Biochemist: The target is the kringle domain of human factor VII-activating protease: DCYVGDGYSYRGKMNRTVNQHACLYWNSHLLLQENYNMFMEDAETHGIGEHNFCRNPDADEKPWCFIKVTNDKVKWEYCDVSAC

The starting antibody Fv is: VH: QVQLVQSGAEVKKPGASVKVSCKASGYTFTDYVIHWVRQAPGQGLEWMGRINAKDGFKKYAPRLQDRVTMTRDTSTSTVYMELSSLRSEDTAVYYCARPDSDDGTIAYWGQGTTVTVSS VL: DVVMTQSPLSLPVTLGQPASISCKSSQSLDGFRARGSLNWFQQRPGQSPRRLIYEISNLDSGVPDRFSGSGSGTDFTLKISRVEAEDVGVYYCMQKFNNPYTFGQGTRLEIK

This is the structural model for those sequences.
């Protein structure tokens, strides 16, 4: 699967990073302190919901997701999805 | 290793255009965006925009979007930045730069291209 | 635009002494996503910029460990524990959180 432009409009089901880490679900309690989670204003407009699919709500260079590092630590990475 | 080699210095009159090239080597050209950043004499850095080398998608800084055009040629692994309707305040060193693979931070810089706009 | 404000703009330092450069953002960079957007660059006289620190505190390859970065929220700091002659140059913080990406004004480090 692939994304057009910078992937702001990407609504596919890729859920792994370029380093093959699994994406966290956008409703994970680990993301409550983040600006991007299922509970943010206009989440649905940005393709964010009850799933762990890669998205690009802030129009970065390509779709990304959060990953779990430890039980208390979260990181983000770019996803294993290519431009069309 | 990663190298970005830019075209030579240019002297232009106000109202003209300039096109700067940036030839990439040492990595898979289509895997990364290329950023353009400029620096006026004695001034700080200004981000101009980026281009995705694979499909040519561009994002420009809003201040420059009406005058800047970025393109690439995958067969030569080269990106281009063209700035039109030049003004004296466009006199600057123009840099191309490539981000890191993981987090998109700008990591590798070209040597810079001096563009002088004078009447 | 996110405005990045550095202080001081001019920093004369005696060789071997510490140096500290402040960078303040007009928007908070809290949250794991935004924290990765804060980077530091060094530009030696007559040279292209060079990445020093990415993601607030990670030293780039080949950067001496006398450099360190820290901060959160709107307040970030680059420190040099012992300034050496080769550290002369201009230091920039940068955010890539929002379009357009923006740099601080730069801090000119000089040996006095």
């Amino acid at each position: 699967d692939c994304y057009v432009g910078d992937g702001y409009s990407y609504r596919g089901k890729m859920n792994r990073t370029v380093n093959q880490h699994a994406c966290l679900y956008w409703n994970s309690h680990l993301l409550l302190q983040e600006n991007y989670n299922m509970f943010m204003e206009d989440a649905e407009t940005h393709g964010i919901g009850e799933h762990n699919f890669c998205r690009n709500p802030d129009a970065d260079e390509k779709p990304w997701c959060f990953i779990k590092v430890t039980n208390d630590k979260v990181k983000w990475e770019y996803c294993d999805v290519s431009a069309c | 290793q990663v190298q970005l080699v830019q075209s030579g210095a240019e002297v232009k009159k106000p109202g003209a255009s300039v096109k700067v090239s940036c030839k990439a080597s040492g990595y898979t050209f289509t895997d990364y965006v290329i950023h353009w950043v400029r620096q006026a004499p004695g001034q700080g850095l200004e981000w101009m925009g980026r281009i995705n080398a694979k499909d040519g998608f561009k994002k420009y800084a809003p201040r420059l979007q009406d005058r800047v055009t970025m393109t690439r040629d995958t067969s030569t692994s080269t990106v281009y930045m063209e700035l039109s309707s030049l003004r004296s305040e466009d006199t600057a060193v123009y840099y191309c730069a490539r981000p890191d693979s993981d987090d998109g931070t700008i990591a590798y810089w070209g040597q810079g291209t001096t563009v002088t706009v004078s009447s | 635009d996110v405005v990045m404000t550095q202080s001081p703009l001019s920093l004369p330092v005696t060789l071997g002494q510490p140096a500290s450069i402040s960078c303040k953002s007009s928007q908070s960079l809290d949250g794991f996503r935004a924290r990765g957007s804060l980077n530091w660059f060094q530009q030696r006289p007559g040279q292209s910029p060079r990445r020093l620190i990415y993601e607030i505190s990670n030293l780039d390859s080949g950067v001496p460990d006398r450099f360190s970065g820290s901060g959160s929220g709107t307040d970030f700091t680059l420190k040099i524990s012992r300034v050496e002659a080769e550290d002369v140059g201009v230091y920039y913080c940068m955010q890539k959180f929002n379009n357009p990406y923006t740099f601080g004004q730069g801090t000119r480090l000089e040996i006095k």

Structural biologist: All structures and binding effects here are computed predictions, not measurements.

Biochemist: Numbering sequentially along the heavy chain (HC) and light chain (LC), the first candidate combines HC Phe57Arg, HC Asp102Tyr and LC Phe32Val. What happens?

Structural biologist: HC Phe57 rests on target Gly5 and Asp6, HC Asp102 makes only glancing contact, and LC Phe32 lies against target Glu34, Phe66 and Val74. The candidate ranks lower than the start, which remains our reference. No reliable pose emerges to explain why.

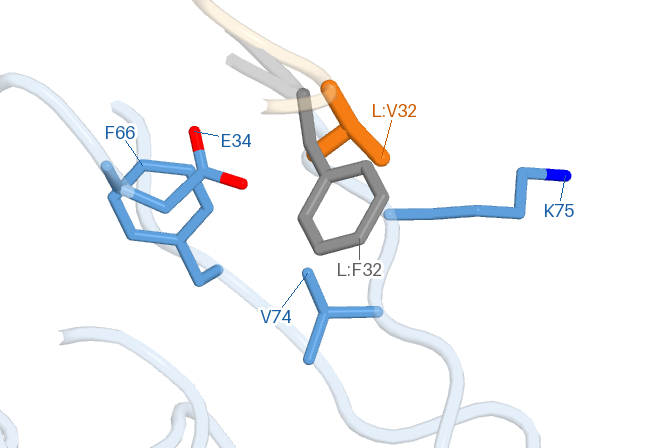
LC Phe32Val, with the old side chain gray, the new one orange, and target Glu34, Phe66, Val74 and Lys75 blue. These views use one predicted model apiece and draw its polar contacts as dashes; some don't hold up in repeat predictions, and the text doesn't count them.

Biochemist: What about HC Lys54His with LC Phe32Ile?

Structural biologist: HC Lys54 hydrogen-bonds to the backbone of target Ala83, and LC Phe32 covers the patch around Val74. The pair is predicted to be harmless, but isn't kept. Histidine also reaches target Cys84 and isoleucine adds Lys75 and Trp76, perhaps offset by hydrogen bonds lost elsewhere.

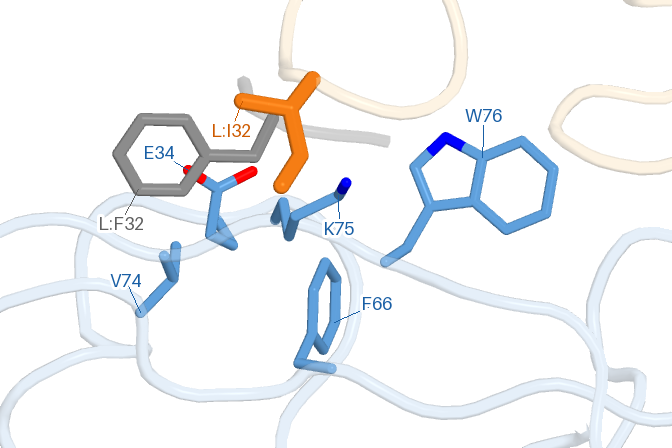
LC Phe32Ile beside target Glu34, Phe66, Val74, Lys75 and Trp76.

Biochemist: And HC Asn52Ser, Lys54Ala and Asp55Tyr, all in CDR-H2?

Structural biologist: HC Lys54 holds target Ala83, which the other two only brush. This ranks far lower, with no dependable pose. Losing the lysine's hydrogen bond may contribute, but the mutations can't be separated.

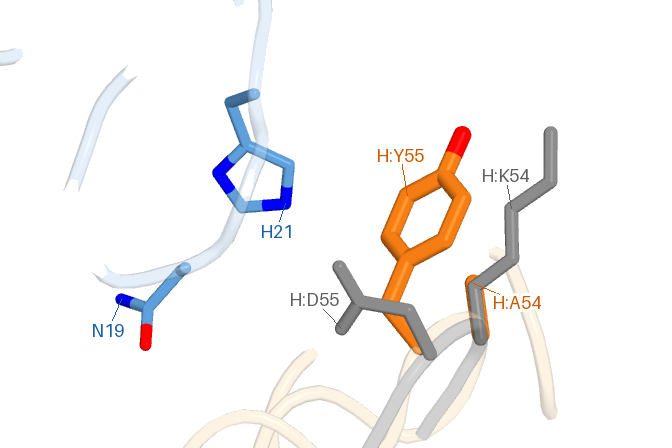
HC Asp55Tyr and Lys54Ala with target Asn19 and His21, the old binder overlaid on the new pose.

Biochemist: How do LC Gly31Lys and Phe97Ile fare?

Structural biologist: The original residues graze target Glu34 and Tyr36, respectively. The ranking hardly moves, so the reference stays. The lysine's backbone bonds to target Asn35, but LC Phe32 loses Glu34, possibly an even trade. The isoleucine finds no steady partner.

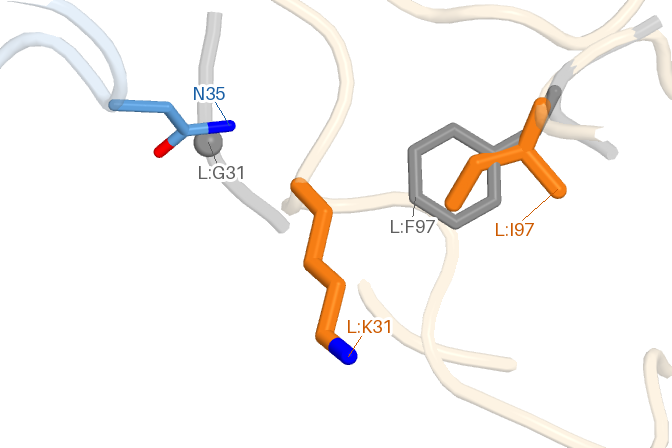
LC Gly31Lys and Phe97Ile with target Asn35, the old binder overlaid on the new pose.

Biochemist: Next come HC Lys58Thr, HC Pro99Val and LC Phe32Asp.

Structural biologist: HC Lys58 has no stable contact, HC Pro99 skims target Glu61, and LC Phe32 covers Phe66 and Val74. The combination is predicted to diminish binding. The new HC residues add no contacts, while aspartate turns toward target Asn35 and Tyr36. A carboxylate probably suits the hydrophobic patch poorly, though it isn't tested alone.

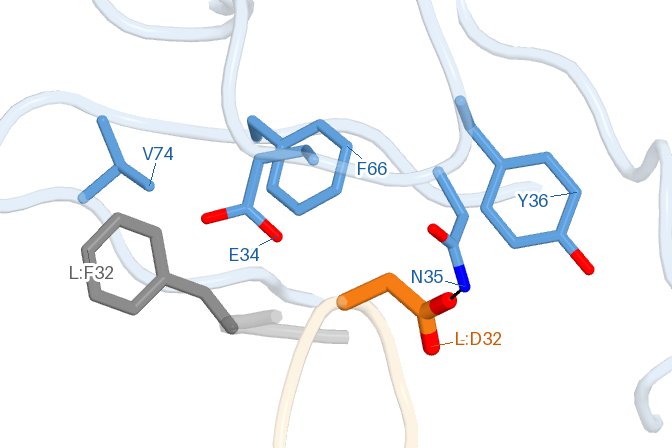
LC Phe32Asp among target Glu34, Asn35, Tyr36, Phe66 and Val74.

Biochemist: What does LC Phe32Ile do by itself?

Structural biologist: It replaces the CDR-L1 ring lying on target Glu34, Phe66 and Val74. This ranks higher and becomes the reference. Isoleucine keeps the backbone bond to Glu34 and touches Val74 and Lys75, while HC Asp102 gains a backbone bond to target Tyr78. The interface may settle differently, although the same mutation brings no gain alongside HC Lys54His.

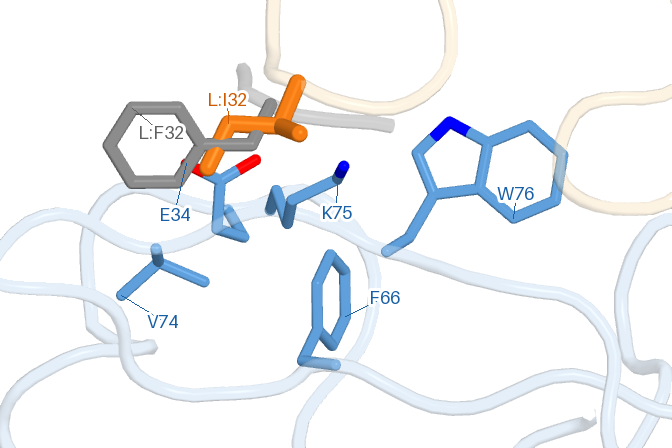
LC Phe32Ile with target Glu34, Phe66, Val74, Lys75 and Trp76.

Biochemist: And LC Asn99Gly?

Structural biologist: This CDR-L3 asparagine has no lasting target contact. The mutation is predicted to be harmless, and the reference stands. Glycine makes no contact either; target Glu61 gains a hydrogen bond from LC Tyr101 but loses packing with HC Val33.

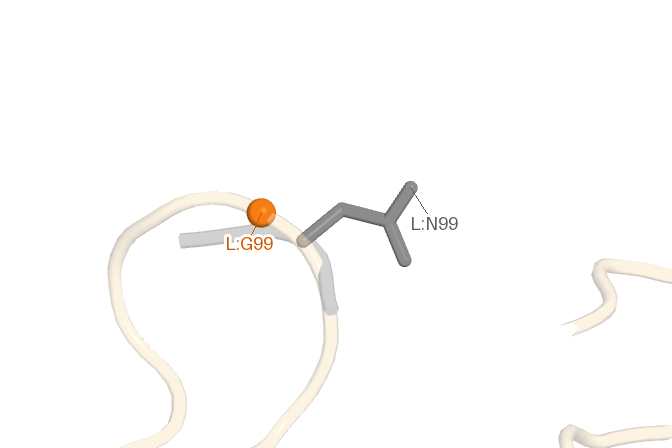
LC Asn99Gly, with no target residue near enough to draw.

Biochemist: What about HC Phe57Asn, HC Asp103Phe and LC Arg33Met?

Structural biologist: HC Phe57 meets target Gly5 and Asp6, and HC Asp103 touches Trp76. LC Arg33 nestles among target Tyr36, Trp64, Phe66 and Trp76, forming salt bridges with Asp58 and Asp60. The set is predicted to be very harmful, and its pose is uncertain. Methionine can't form those bridges, which makes it a plausible culprit.

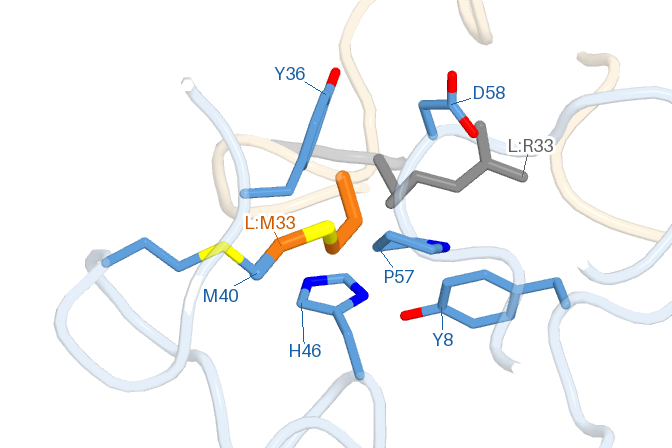
LC Arg33Met near target Tyr36, Pro57 and Asp58, the old binder overlaid on the new pose.

Biochemist: Then HC Lys54His, HC Asp102Asn and LC Leu59Arg?

Structural biologist: HC Lys54 holds target Ala83, HC Asp102 bonds to Tyr78 but sits near the like-charged Glu77, and LC Leu59 has no steady partner. The candidate ranks about level and isn't kept. Asparagine removes the charge conflict and bonds to target Asn19, and histidine adds Cys84. However, HC Lys59 loses its salt bridge to target Asp6, which may cancel those gains.

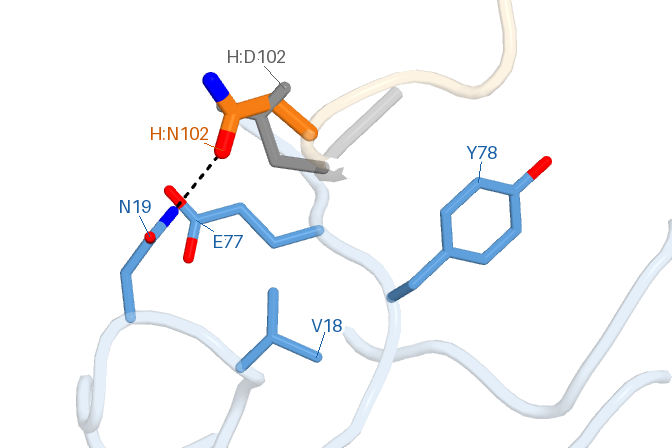
HC Asp102Asn beside target Val18, Asn19, Glu77 and Tyr78.

Biochemist: How about HC Ser101Ile with LC Asn99Gly?

Structural biologist: The CDR-H3 serine only brushes target Val18 and Tyr78, and the asparagine holds nothing. The pair is predicted to boost binding and becomes the reference. Isoleucine settles against Val18. Since the glycine alone is neutral, this added hydrophobic contact is the likelier cause.

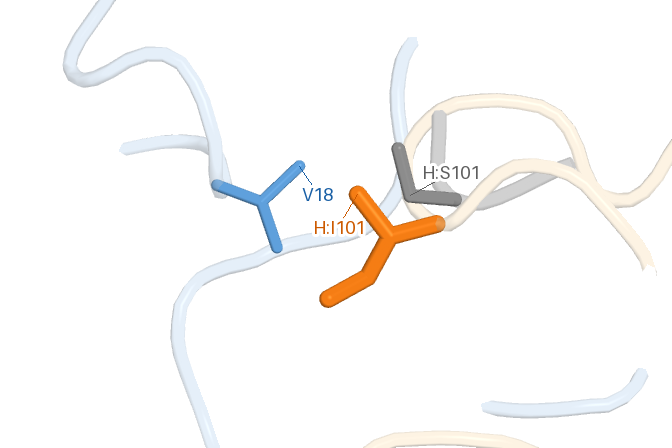
HC Ser101Ile beside target Val18.

Biochemist: What happens with HC Val33Phe, HC Pro99Ile and LC Asn98Gln?

Structural biologist: Both HC residues scarcely reach target Glu61, and LC Asn98 lacks a stable contact. The trio is predicted to be helpful and is carried forward. Phenylalanine spans target Asp6 and Glu61, isoleucine meets Glu61 and Tyr78, and glutamine stays unengaged. HC Ile101 leaves target Val18 and now lies against Lys62 and Tyr78. Larger side chains probably fill spare room, though no single mutation can take the credit.

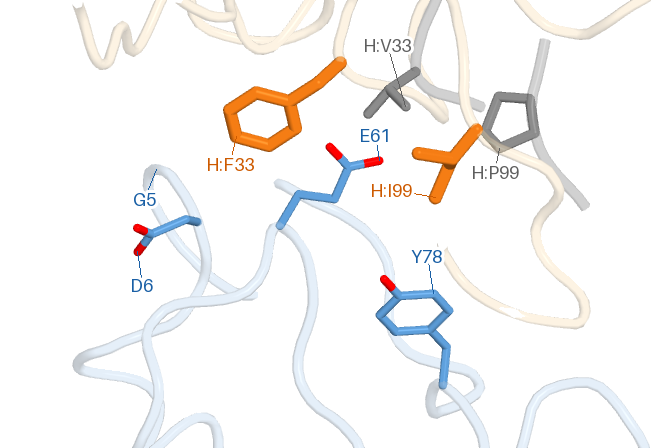
HC Val33Phe and Pro99Ile with target Gly5, Asp6, Glu61 and Tyr78.

Biochemist: And LC Arg33Phe alone?

Structural biologist: The arginine occupies the target's aromatic pocket, paired with Asp58 and Asp60. This ranks far lower. Phenylalanine lies against target Val74, Lys75 and Trp76 instead, and LC Ile32 loses Glu34 and Phe66. The pocket apparently favors a cation, which can engage both carboxylates and aromatic rings.

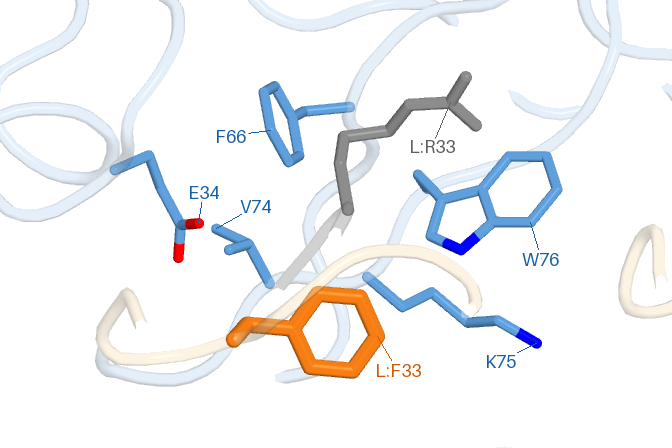
LC Arg33Phe near target Val74, Lys75 and Trp76, the old binder overlaid on the new pose.

Biochemist: What of HC Ile101Ser, LC Ile32Asp and LC Arg33Leu?

Structural biologist: HC Ile101 touches target Lys62 and Tyr78, LC Ile32 covers the Val74 patch, and LC Arg33 fills the pocket. The set is predicted to diminish binding sharply. No trustworthy pose results, but losing the arginine's charge along with hydrophobic contacts is a likely explanation.

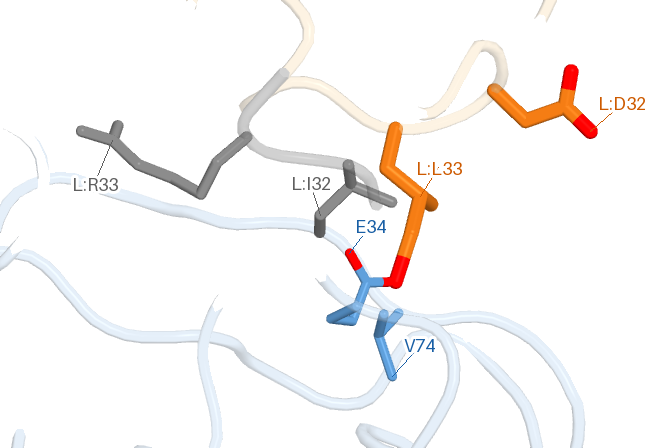
LC Arg33Leu and Ile32Asp with target Glu34 and Val74, the old binder overlaid on the new pose.

Biochemist: How does LC Arg33Asn compare with the reference?

Structural biologist: It replaces the same arginine bridging target Asp58 and Asp60, and is predicted to be harmful. The pose shifts, leaving asparagine against target Asn35. A short, neutral side chain presumably lacks the reach and charge for the pocket.

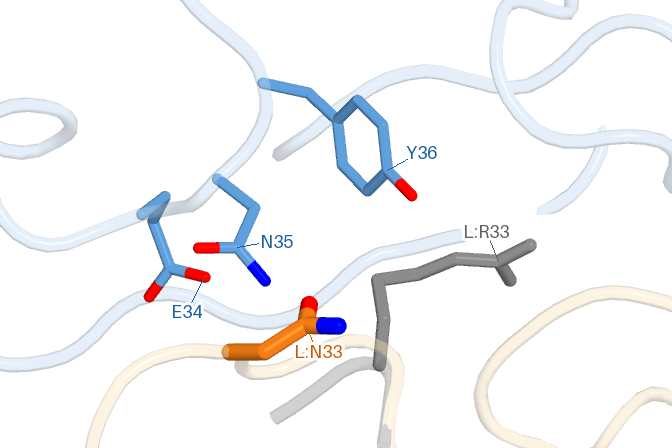
LC Arg33Asn near target Glu34, Asn35 and Tyr36, the old binder overlaid on the new pose.

Biochemist: And the reversal, LC Ile32Phe?

Structural biologist: Isoleucine now touches target Glu34, Phe66, Val74, Lys75 and Trp76. The candidate ranks about the same, so isoleucine stays. Phenylalanine only grazes the target, while LC Gly31 gains a backbone bond to target Asn35. The contacts don't explain the tie; isoleucine's earlier advantage seems to depend on context.

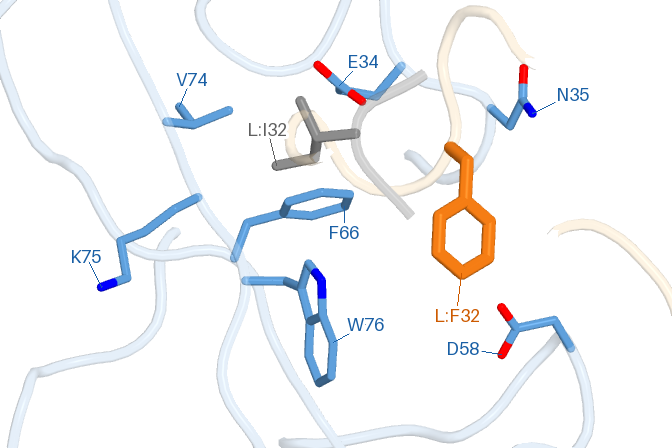
LC Ile32Phe among target Glu34, Asn35, Asp58, Phe66 and Val74.

Biochemist: What about LC Ile32Val?

Structural biologist: This shortens the side chain on that same patch. It is predicted to be harmless, leaving the reference unchanged. Valine keeps the backbone bond to target Glu34 and the packing except with Trp76, which apparently suffices.

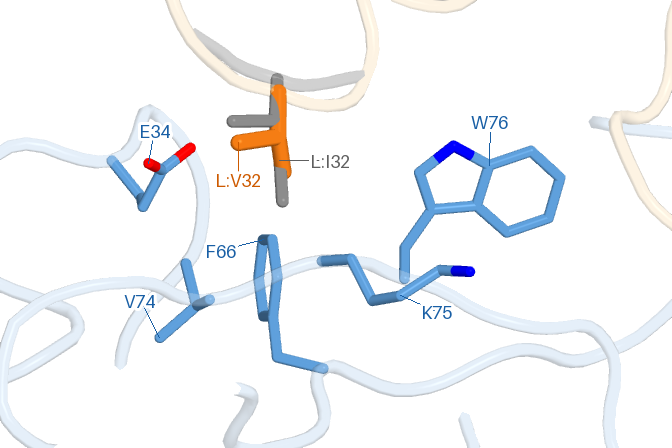
LC Ile32Val beside target Glu34, Phe66, Val74, Lys75 and Trp76.

Biochemist: Which design is best overall?

Structural biologist: The one carrying HC Val33Phe, Pro99Ile and Ser101Ile with LC Phe32Ile, Asn98Gln and Asn99Gly. It ranks far higher than the start, with a confidently predicted interface: VH: QVQLVQSGAEVKKPGASVKVSCKASGYTFTDYFIHWVRQAPGQGLEWMGRINAKDGFKKYAPRLQDRVTMTRDTSTSTVYMELSSLRSEDTAVYYCARIDIDDGTIAYWGQGTTVTVSS VL: DVVMTQSPLSLPVTLGQPASISCKSSQSLDGIRARGSLNWFQQRPGQSPRRLIYEISNLDSGVPDRFSGSGSGTDFTLKISRVEAEDVGVYYCMQKFQGPYTFGQGTRLEIK

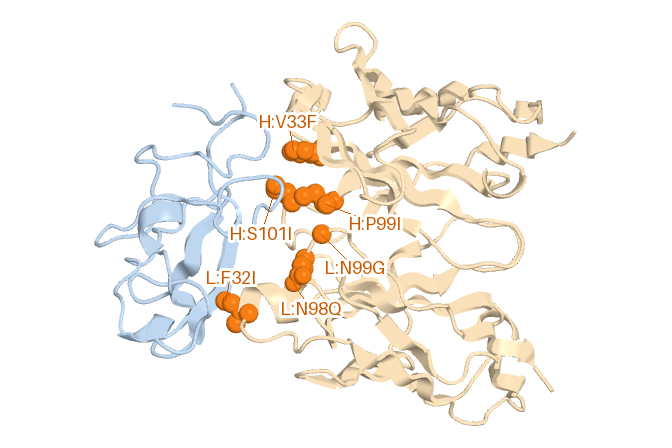
The whole final complex, with the target pale blue, the binder pale orange and side chains that differ from the start as orange spheres.

Biochemist: So what does this target want from a binder?

Structural biologist: The predictions most clearly favor arginine at LC 33, reaching into the target's aromatic pocket to pair with Asp58 and Asp60. Beside it, LC 32 suits a hydrophobic residue, with isoleucine, valine and phenylalanine comparable in the final design. Bulky nonpolar residues at HC 33, 99 and 101 are favored as a group around target Glu61 and Tyr78.

The model also retains HC His35 and Arg50 at target Glu61, and salt bridges from HC Lys59 to target Asp6 and LC Lys96 to target Asp60, though none is tested by mutation. HC Phe57 covers target Gly5 and Asp6, while HC 52, 54 and 55 supply hydrogen bonds to the target's backbone.

Above all, the predictions argue against replacing LC Arg33. On weaker evidence from combined mutations, they also disfavor aspartate at LC 32, polar replacements for HC Phe57, and changing those CDR-H2 hydrogen-bonding residues together.